User: How does this 65-residue minibinder sit on its target, precorrin-2 dehydrogenase from Aerococcaceae?

Starting design: GYEGFEEVTEDELAKYVSEHEKELGEPSVQETENRILALHKDKNGNVLFIYEIVDDIVRYYIKKQ

Target: MYPILLDLTNRPILVVGGGKVASRKINQLLENNAKVTVISPYLSQEINKKQINWICKTYQPSDSLGYDLIFACTDNETLNEEIYNKSNSGQFVNNASNKHKSDFYNMKVIKSGDYLFSVSSLGENYKHTKRIGNNLKKWLDKNLTELLK

The two are predicted to dock like this:
Amino acid sequence: MYPILLDLTNRPILVVGGGKVASRKINQLLENNAKVTVISPYLSQEINKKQINWICKTYQPSDSLGYDLIFACTDNETLNEEIYNKSNSGQFVNNASNKHKSDFYNMKVIKSGDYLFSVSSLGENYKHTKRIGNNLKKWLDKNLTELLK
Amino acid sequence: GYEGFEEVTEDELAKYVSEHEKELGEPSVQETENRILALHKDKNGNVLFIYEIVDDIVRYYIKKQ
């Protein structure tokens, strides 16, 4: 696993799915200035249609063409795996159903002062990652100045 | 409301879509400034479920029976 920061400006990004899992990914992407295309037959109430390019249909394999990052976020785990398996070598797929069939994962990100800190269990334990991140945030908010000495 | 359809929750629609995804053909979508109506059909043209926005209020409907 190779940790990186990505500039999502002008990158073509596809989210497949419109439910609650998709809504969390979409909102994170929008907070980071991404231009998001969403393919789904419906949208969760948590998704603002005006902030995305919504294509109201079910996914077909040709729909993946032309995107750099793809988030497979449907409730159908078999479809999510198919999206991963049929991706081209220049595409990176996050399969929300299965970390072992994903090219990348999101990390827990913590801001303290002007710094970003990230925590990952390499996709193995989200509860521990969340707990460690929350506790680290609390410690950093009190102690960041000591680290700078 | 829509005759022959019942309003359902988002969770109920999500389950229904997951179970019927392979049966869906091209939807019929109508959009105006304050309304979106998406009629999701099987391959024979029968409407299976409806996604609706009216004045920013989202509603979900599944065909009865």

Reply: Its first helix and its sheet meet the target around Pro41 to Gln45. Binder Leu13, Val17 and Tyr51 surround target Tyr42, while binder Asp11 and Glu31 form salt bridges with target Lys20 and Lys49, respectively. Every structure and binding outcome here comes from computation, not experiment.

User: What happens with V17W and I36Q?

Reply: Predicted affinity falls sharply. Binder Val17, in the helix, rests against target Tyr42, and binder Ile36, in the sheet, against target Lys49 and Trp54. The mutant has no reliable placement. Tryptophan may crowd the first site, or glutamine may be too polar for the second. The starting design remains the template, the base for further edits.

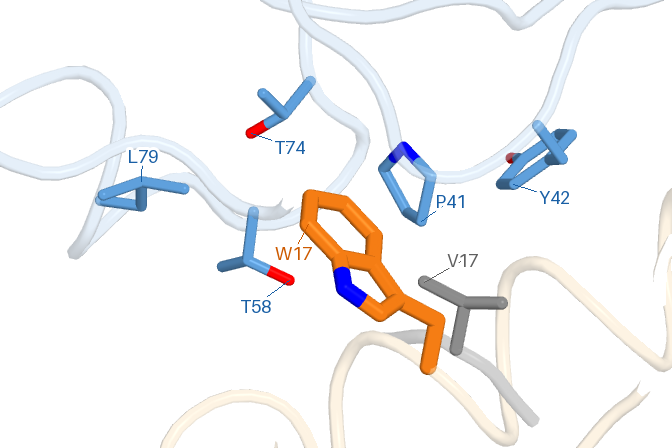
V17W near target Pro41, Tyr42 and Leu79, with the old side chain gray, the new one orange and target residues blue. Only one of the repeated predictions is pictured each time, with dashes for its possible hydrogen bonds; the text goes by what most predictions agree on, which may be fewer bonds.

User: And A14N with S18A?

Reply: Predicted affinity is much lower. Both binder helix residues graze target Asp75, and binder Ala14 also brushes target Tyr42. The new contacts are uncertain, but asparagine may need more room than alanine leaves.

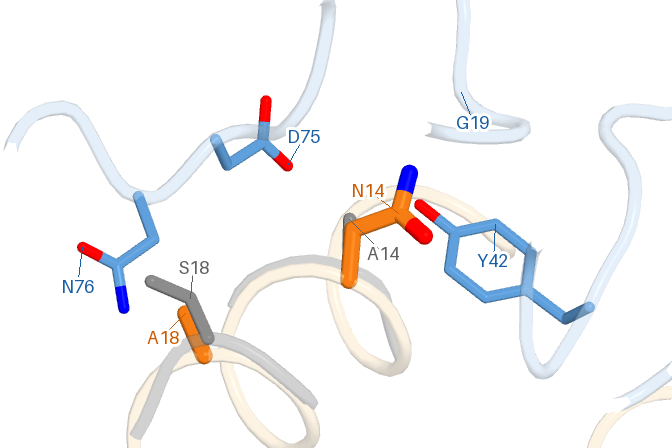
S18A and A14N on the template's pose, near target Tyr42, Asp75 and Asn76.

User: What about S18A with N44D?

Reply: Predicted affinity is about the same, so the template stays. Binder Ala18 settles against target Asp75, while binder loop position 44 has no lasting contact either way. This suggests that A14N is the damaging edit in the previous mutant.

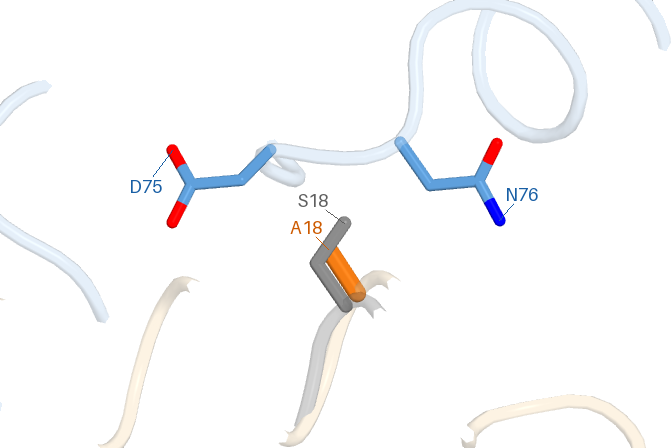
S18A beside target Asp75 and Asn76.

User: How do V17A, D56L and Y60L fare?

Reply: Predicted affinity falls steeply, with no dependable docking. Alanine shortens the binder side chain touching target Tyr42, and D56L removes a negative charge near target Lys50. Leucine also cannot make binder Tyr60's side-chain hydrogen bond to the target Leu43 backbone. Any of these could matter.

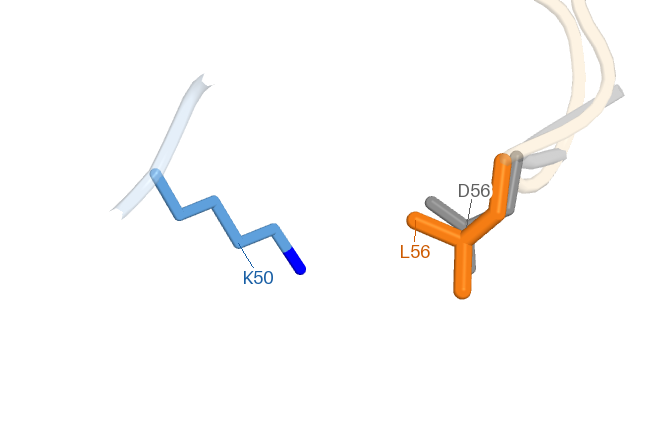
D56L on the template's pose, beside target Lys50.

User: What do L24I and I53L do?

Reply: Predicted affinity rises greatly, and this mutant becomes the template. Binder loop residue 24 still leans on target Thr58, and strand residue 53, previously without a steady contact, now grazes target Lys49. Binder Val17, Glu21 and Tyr60 gain packing against target Pro41, Leu79 and Tyr42, respectively, though binder Glu10 loses its hydrogen bond to the target Gln45 backbone. Both edits just move a hydrophobic branch, which may adjust how the binder seats. Neither can be credited alone.

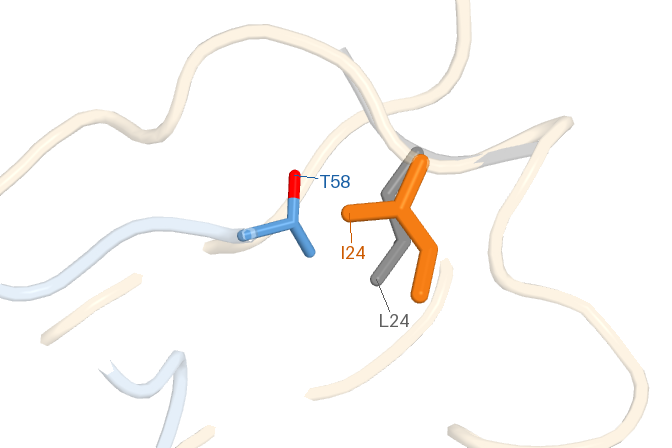
L24I beside target Thr58.

User: And P27E with F49L?

Reply: The pair gives far lower predicted affinity. In the template, binder Pro27 touches target Lys57 and binder Phe49 covers target Pro41; the mutant cannot be placed with confidence. Losing proline may loosen the loop, and leucine lacks the aromatic face that suits a proline ring.

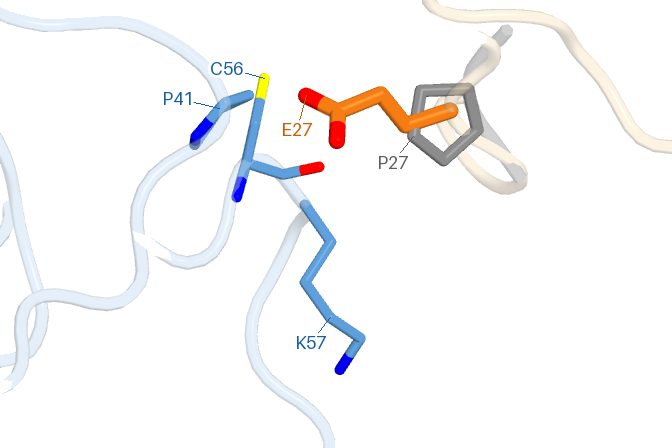
P27E on the template's pose, near target Pro41, Cys56 and Lys57.

User: What comes of S18N, H40Q and N44D?

Reply: Predicted affinity is higher, and all three edits join the template. Binder Asn18 lies against target Asp75, which serine only skims. In the sheet, binder Gln40 keeps histidine's packing and hydrogen bond to the backbone of target Pro41, while binder Asp44 has no stable partner. Binder Glu10 and Tyr60 gain hydrogen bonds to the target Gln45 backbone, although the packing recently gained by binder Val17, Glu21 and Tyr60 disappears. That trade may explain the rise, but no single edit is isolated.

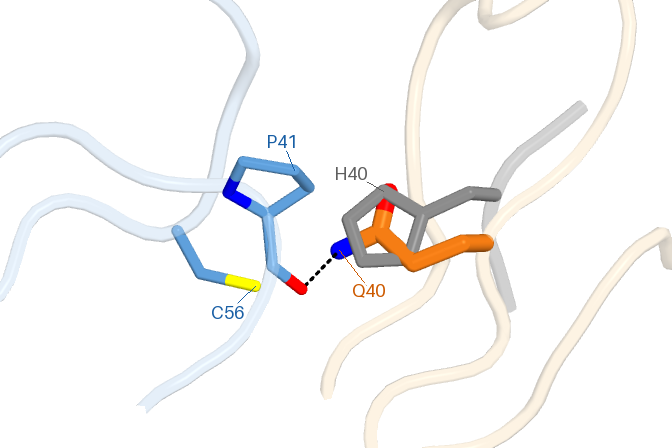
H40Q beside target Pro41 and Cys56.

User: How about E10Y, L13F and Y51V?

Reply: Predicted affinity falls a long way, leaving no trustworthy pose. The template's Glu10 hydrogen-bonds to target Ser44 and the Gln45 backbone, its Leu13 touches target Tyr42, and its Tyr51 spans target Tyr42, Leu43 and Trp54. Adding two rings to the helix while removing one from the sheet probably spoils this fit.

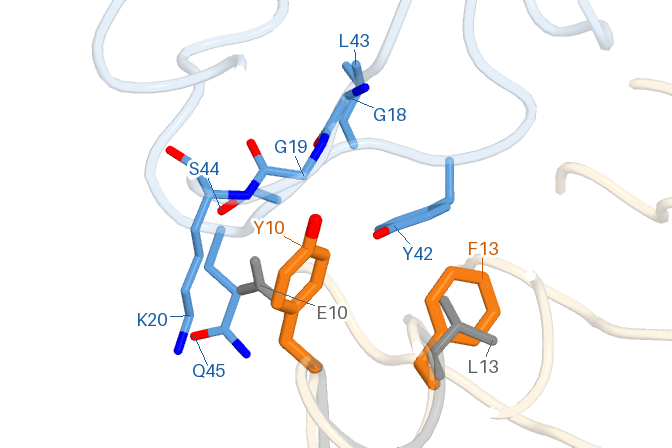
E10Y and L13F on the template's pose, near target Lys20, Tyr42, Ser44 and Gln45.

User: And E10K with E21G?

Reply: Predicted affinity is far lower. These edits remove binder Glu10's hydrogen-bond acceptors and the binder Glu21 side chain that bonds to target Asn76. No clear binding mode emerges. Lysine may be repelled by target Lys20, and glycine may destabilize the helix.

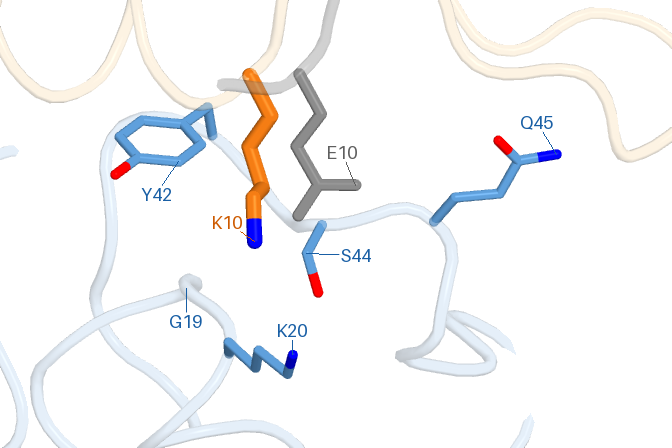
E10K near target Lys20, Ser44 and Gln45.

User: What happens with E21L and E33P?

Reply: Predicted affinity rises, and the template takes both edits. Binder Leu21 gives up glutamate's hydrogen bond to target Asn76 but packs against both that residue and target Leu79. Binder Asn18 now supplies a hydrogen bond to target Asn76, so the helix seems to satisfy a polar and a hydrophobic neighbor at once. Binder position 33 has no steady contact before or after, though proline could help by stiffening its loop.

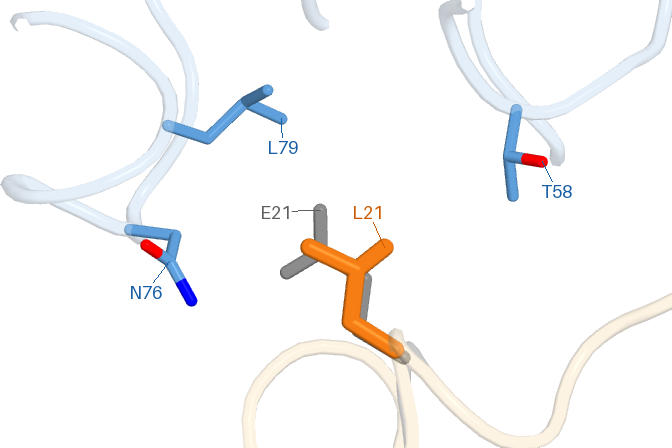
E21L near target Thr58, Asn76 and Leu79.

User: What about E31K and L53R?

Reply: There is a large fall in predicted affinity. Binder Glu31 pairs with target Lys49, while binder Leu53 has no persistent contact in this template. The mutant's position is unresolved, but two new positive charges near that lysine plausibly turn attraction into repulsion.

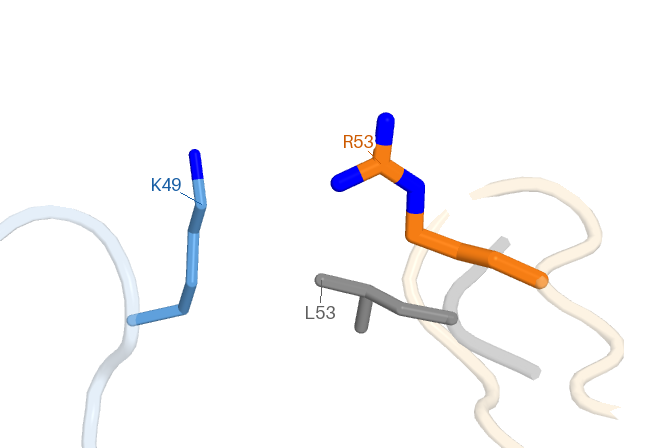
L53R on the template's pose, beside target Lys49.

User: How do V17L, Q40R and F49R fare?

Reply: Predicted affinity is much lower, with no convincing complex. Binder Val17 meets target Tyr42, and binder Gln40 and Phe49 both hold target Pro41. Two long, charged arginines probably suit that small nonpolar ring poorly, though leucine's extra bulk may contribute.

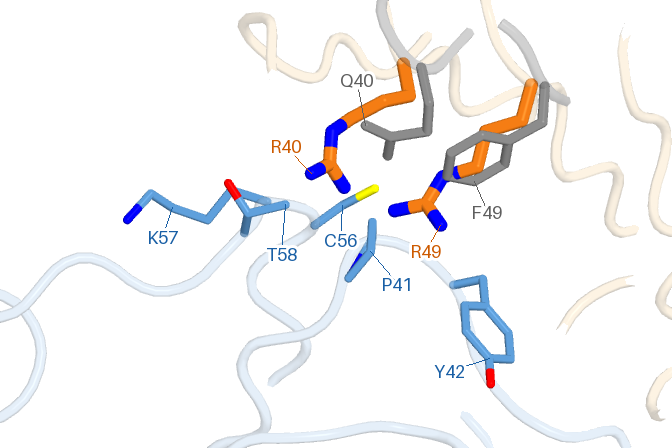
Q40R and F49R on the template's pose, near target Pro41, Tyr42 and Lys57.

User: And N18D with V58S?

Reply: Predicted affinity falls heavily. Binder Asn18 touches target Asp75 and bonds to target Asn76, while binder Val58 only brushes target Leu43 and Gln45. The new contacts cannot be read reliably. Aspartate may repel target Asp75, and serine may support the binder strand less well than valine.

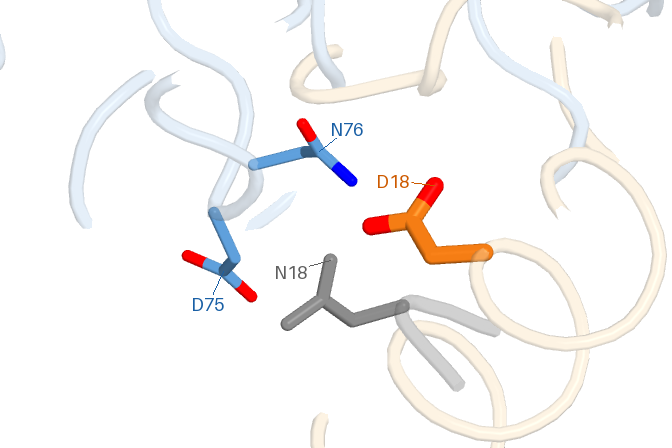
N18D on the template's pose, beside target Asp75 and Asn76.

User: What do F49L and L53Y do?

Reply: They leave predicted affinity far lower and the docking uncertain. The binder loses its aromatic cover for target Pro41 and gains bulk at position 53, which lacks a steady contact in the template. Both mutants carrying F49L fare badly, casting suspicion on that edit without isolating it.

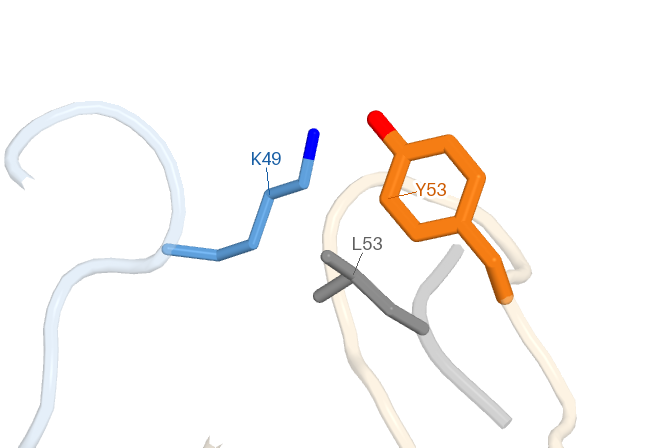
L53Y on the template's pose, beside target Lys49.

User: What comes of N18G, I24D and D56Y?

Reply: Predicted affinity falls sharply, and no pose is dependable. Glycine removes the binder side chain serving target Asp75 and Asn76, and aspartate replaces the hydrophobic contact with target Thr58. In this template, binder Asp56 also forms a salt bridge with target Lys50, which tyrosine cannot keep. Each loss is a possible cause.

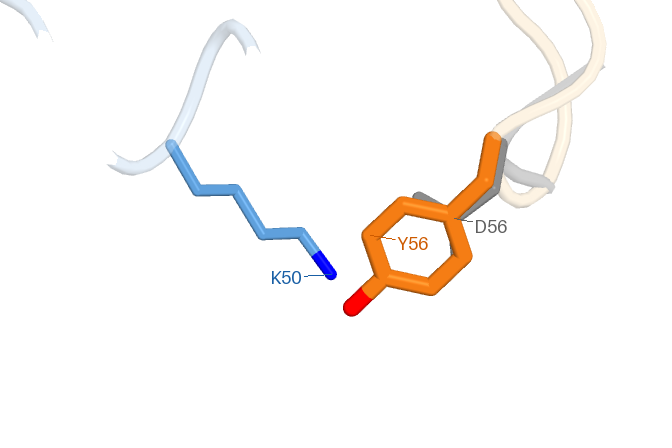
D56Y on the template's pose, beside target Lys50.

User: How about D11W, L21N and F49M?

Reply: Predicted affinity is much lower. The edits remove the binder's charge partner for target Lys20, put a polar group by target Leu79, and swap the ring over target Pro41 for a flexible chain. With no credible placement, their effects cannot be separated.

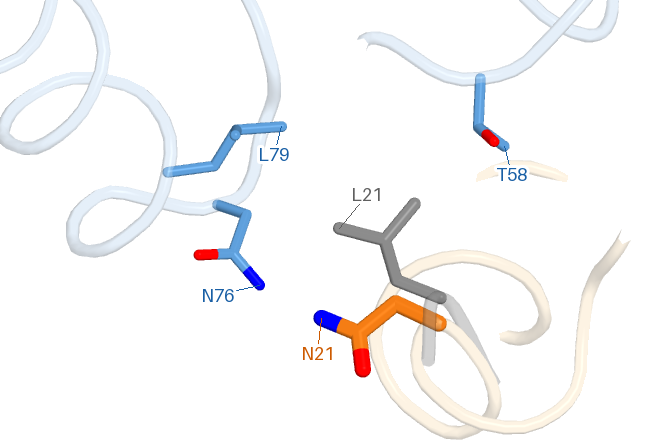
L21N on the template's pose, near target Thr58, Asn76 and Leu79.

User: Which design comes out best overall?

Reply: The template carrying S18N, E21L, L24I, E33P, H40Q, N44D and I53L. Its predicted affinity is far higher than the starting design's, and its interface is modelled with confidence.

Final design: GYEGFEEVTEDELAKYVNEHLKEIGEPSVQETPNRILALQKDKDGNVLFIYELVDDIVRYYIKKQ

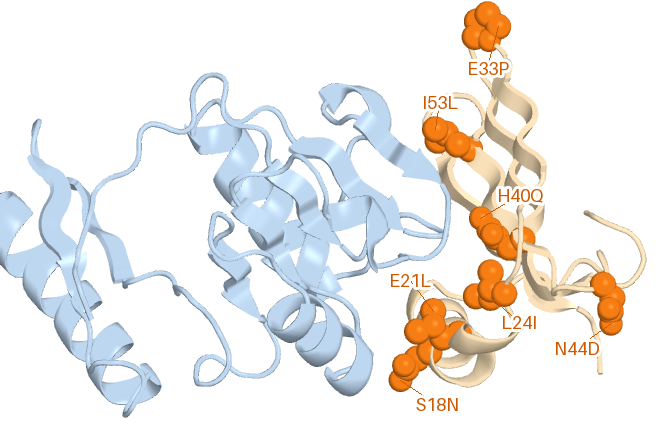
The final complex, with the target pale blue, the binder pale orange and side chains that differ from the start as orange spheres.

User: What does this target want from a binder?

Reply: The predictions favor a hydrophobic center: binder Leu13, Val17 and Tyr51 around target Tyr42, an aromatic binder Phe49 on target Pro41, and binder Ile36 and Tyr51 against target Trp54. Branched hydrophobic residues at binder positions 21 and 24 extend this to target Leu79 and Thr58.

Around it, they favor hydrogen bonds from binder Glu10, Gln40 and Tyr60 to the target backbone between Pro41 and Gln45, and a neutral amide at binder position 18 for target Asn76. Acidic binder residues 11, 31 and 56 match target Lys20, Lys49 and Lys50.

They disfavor positive charge near those lysines, negative charge beside target Asp75, added bulk at binder position 14, and resizing the central side chains. Since every mutant combines edits, these preferences for individual positions remain inferences.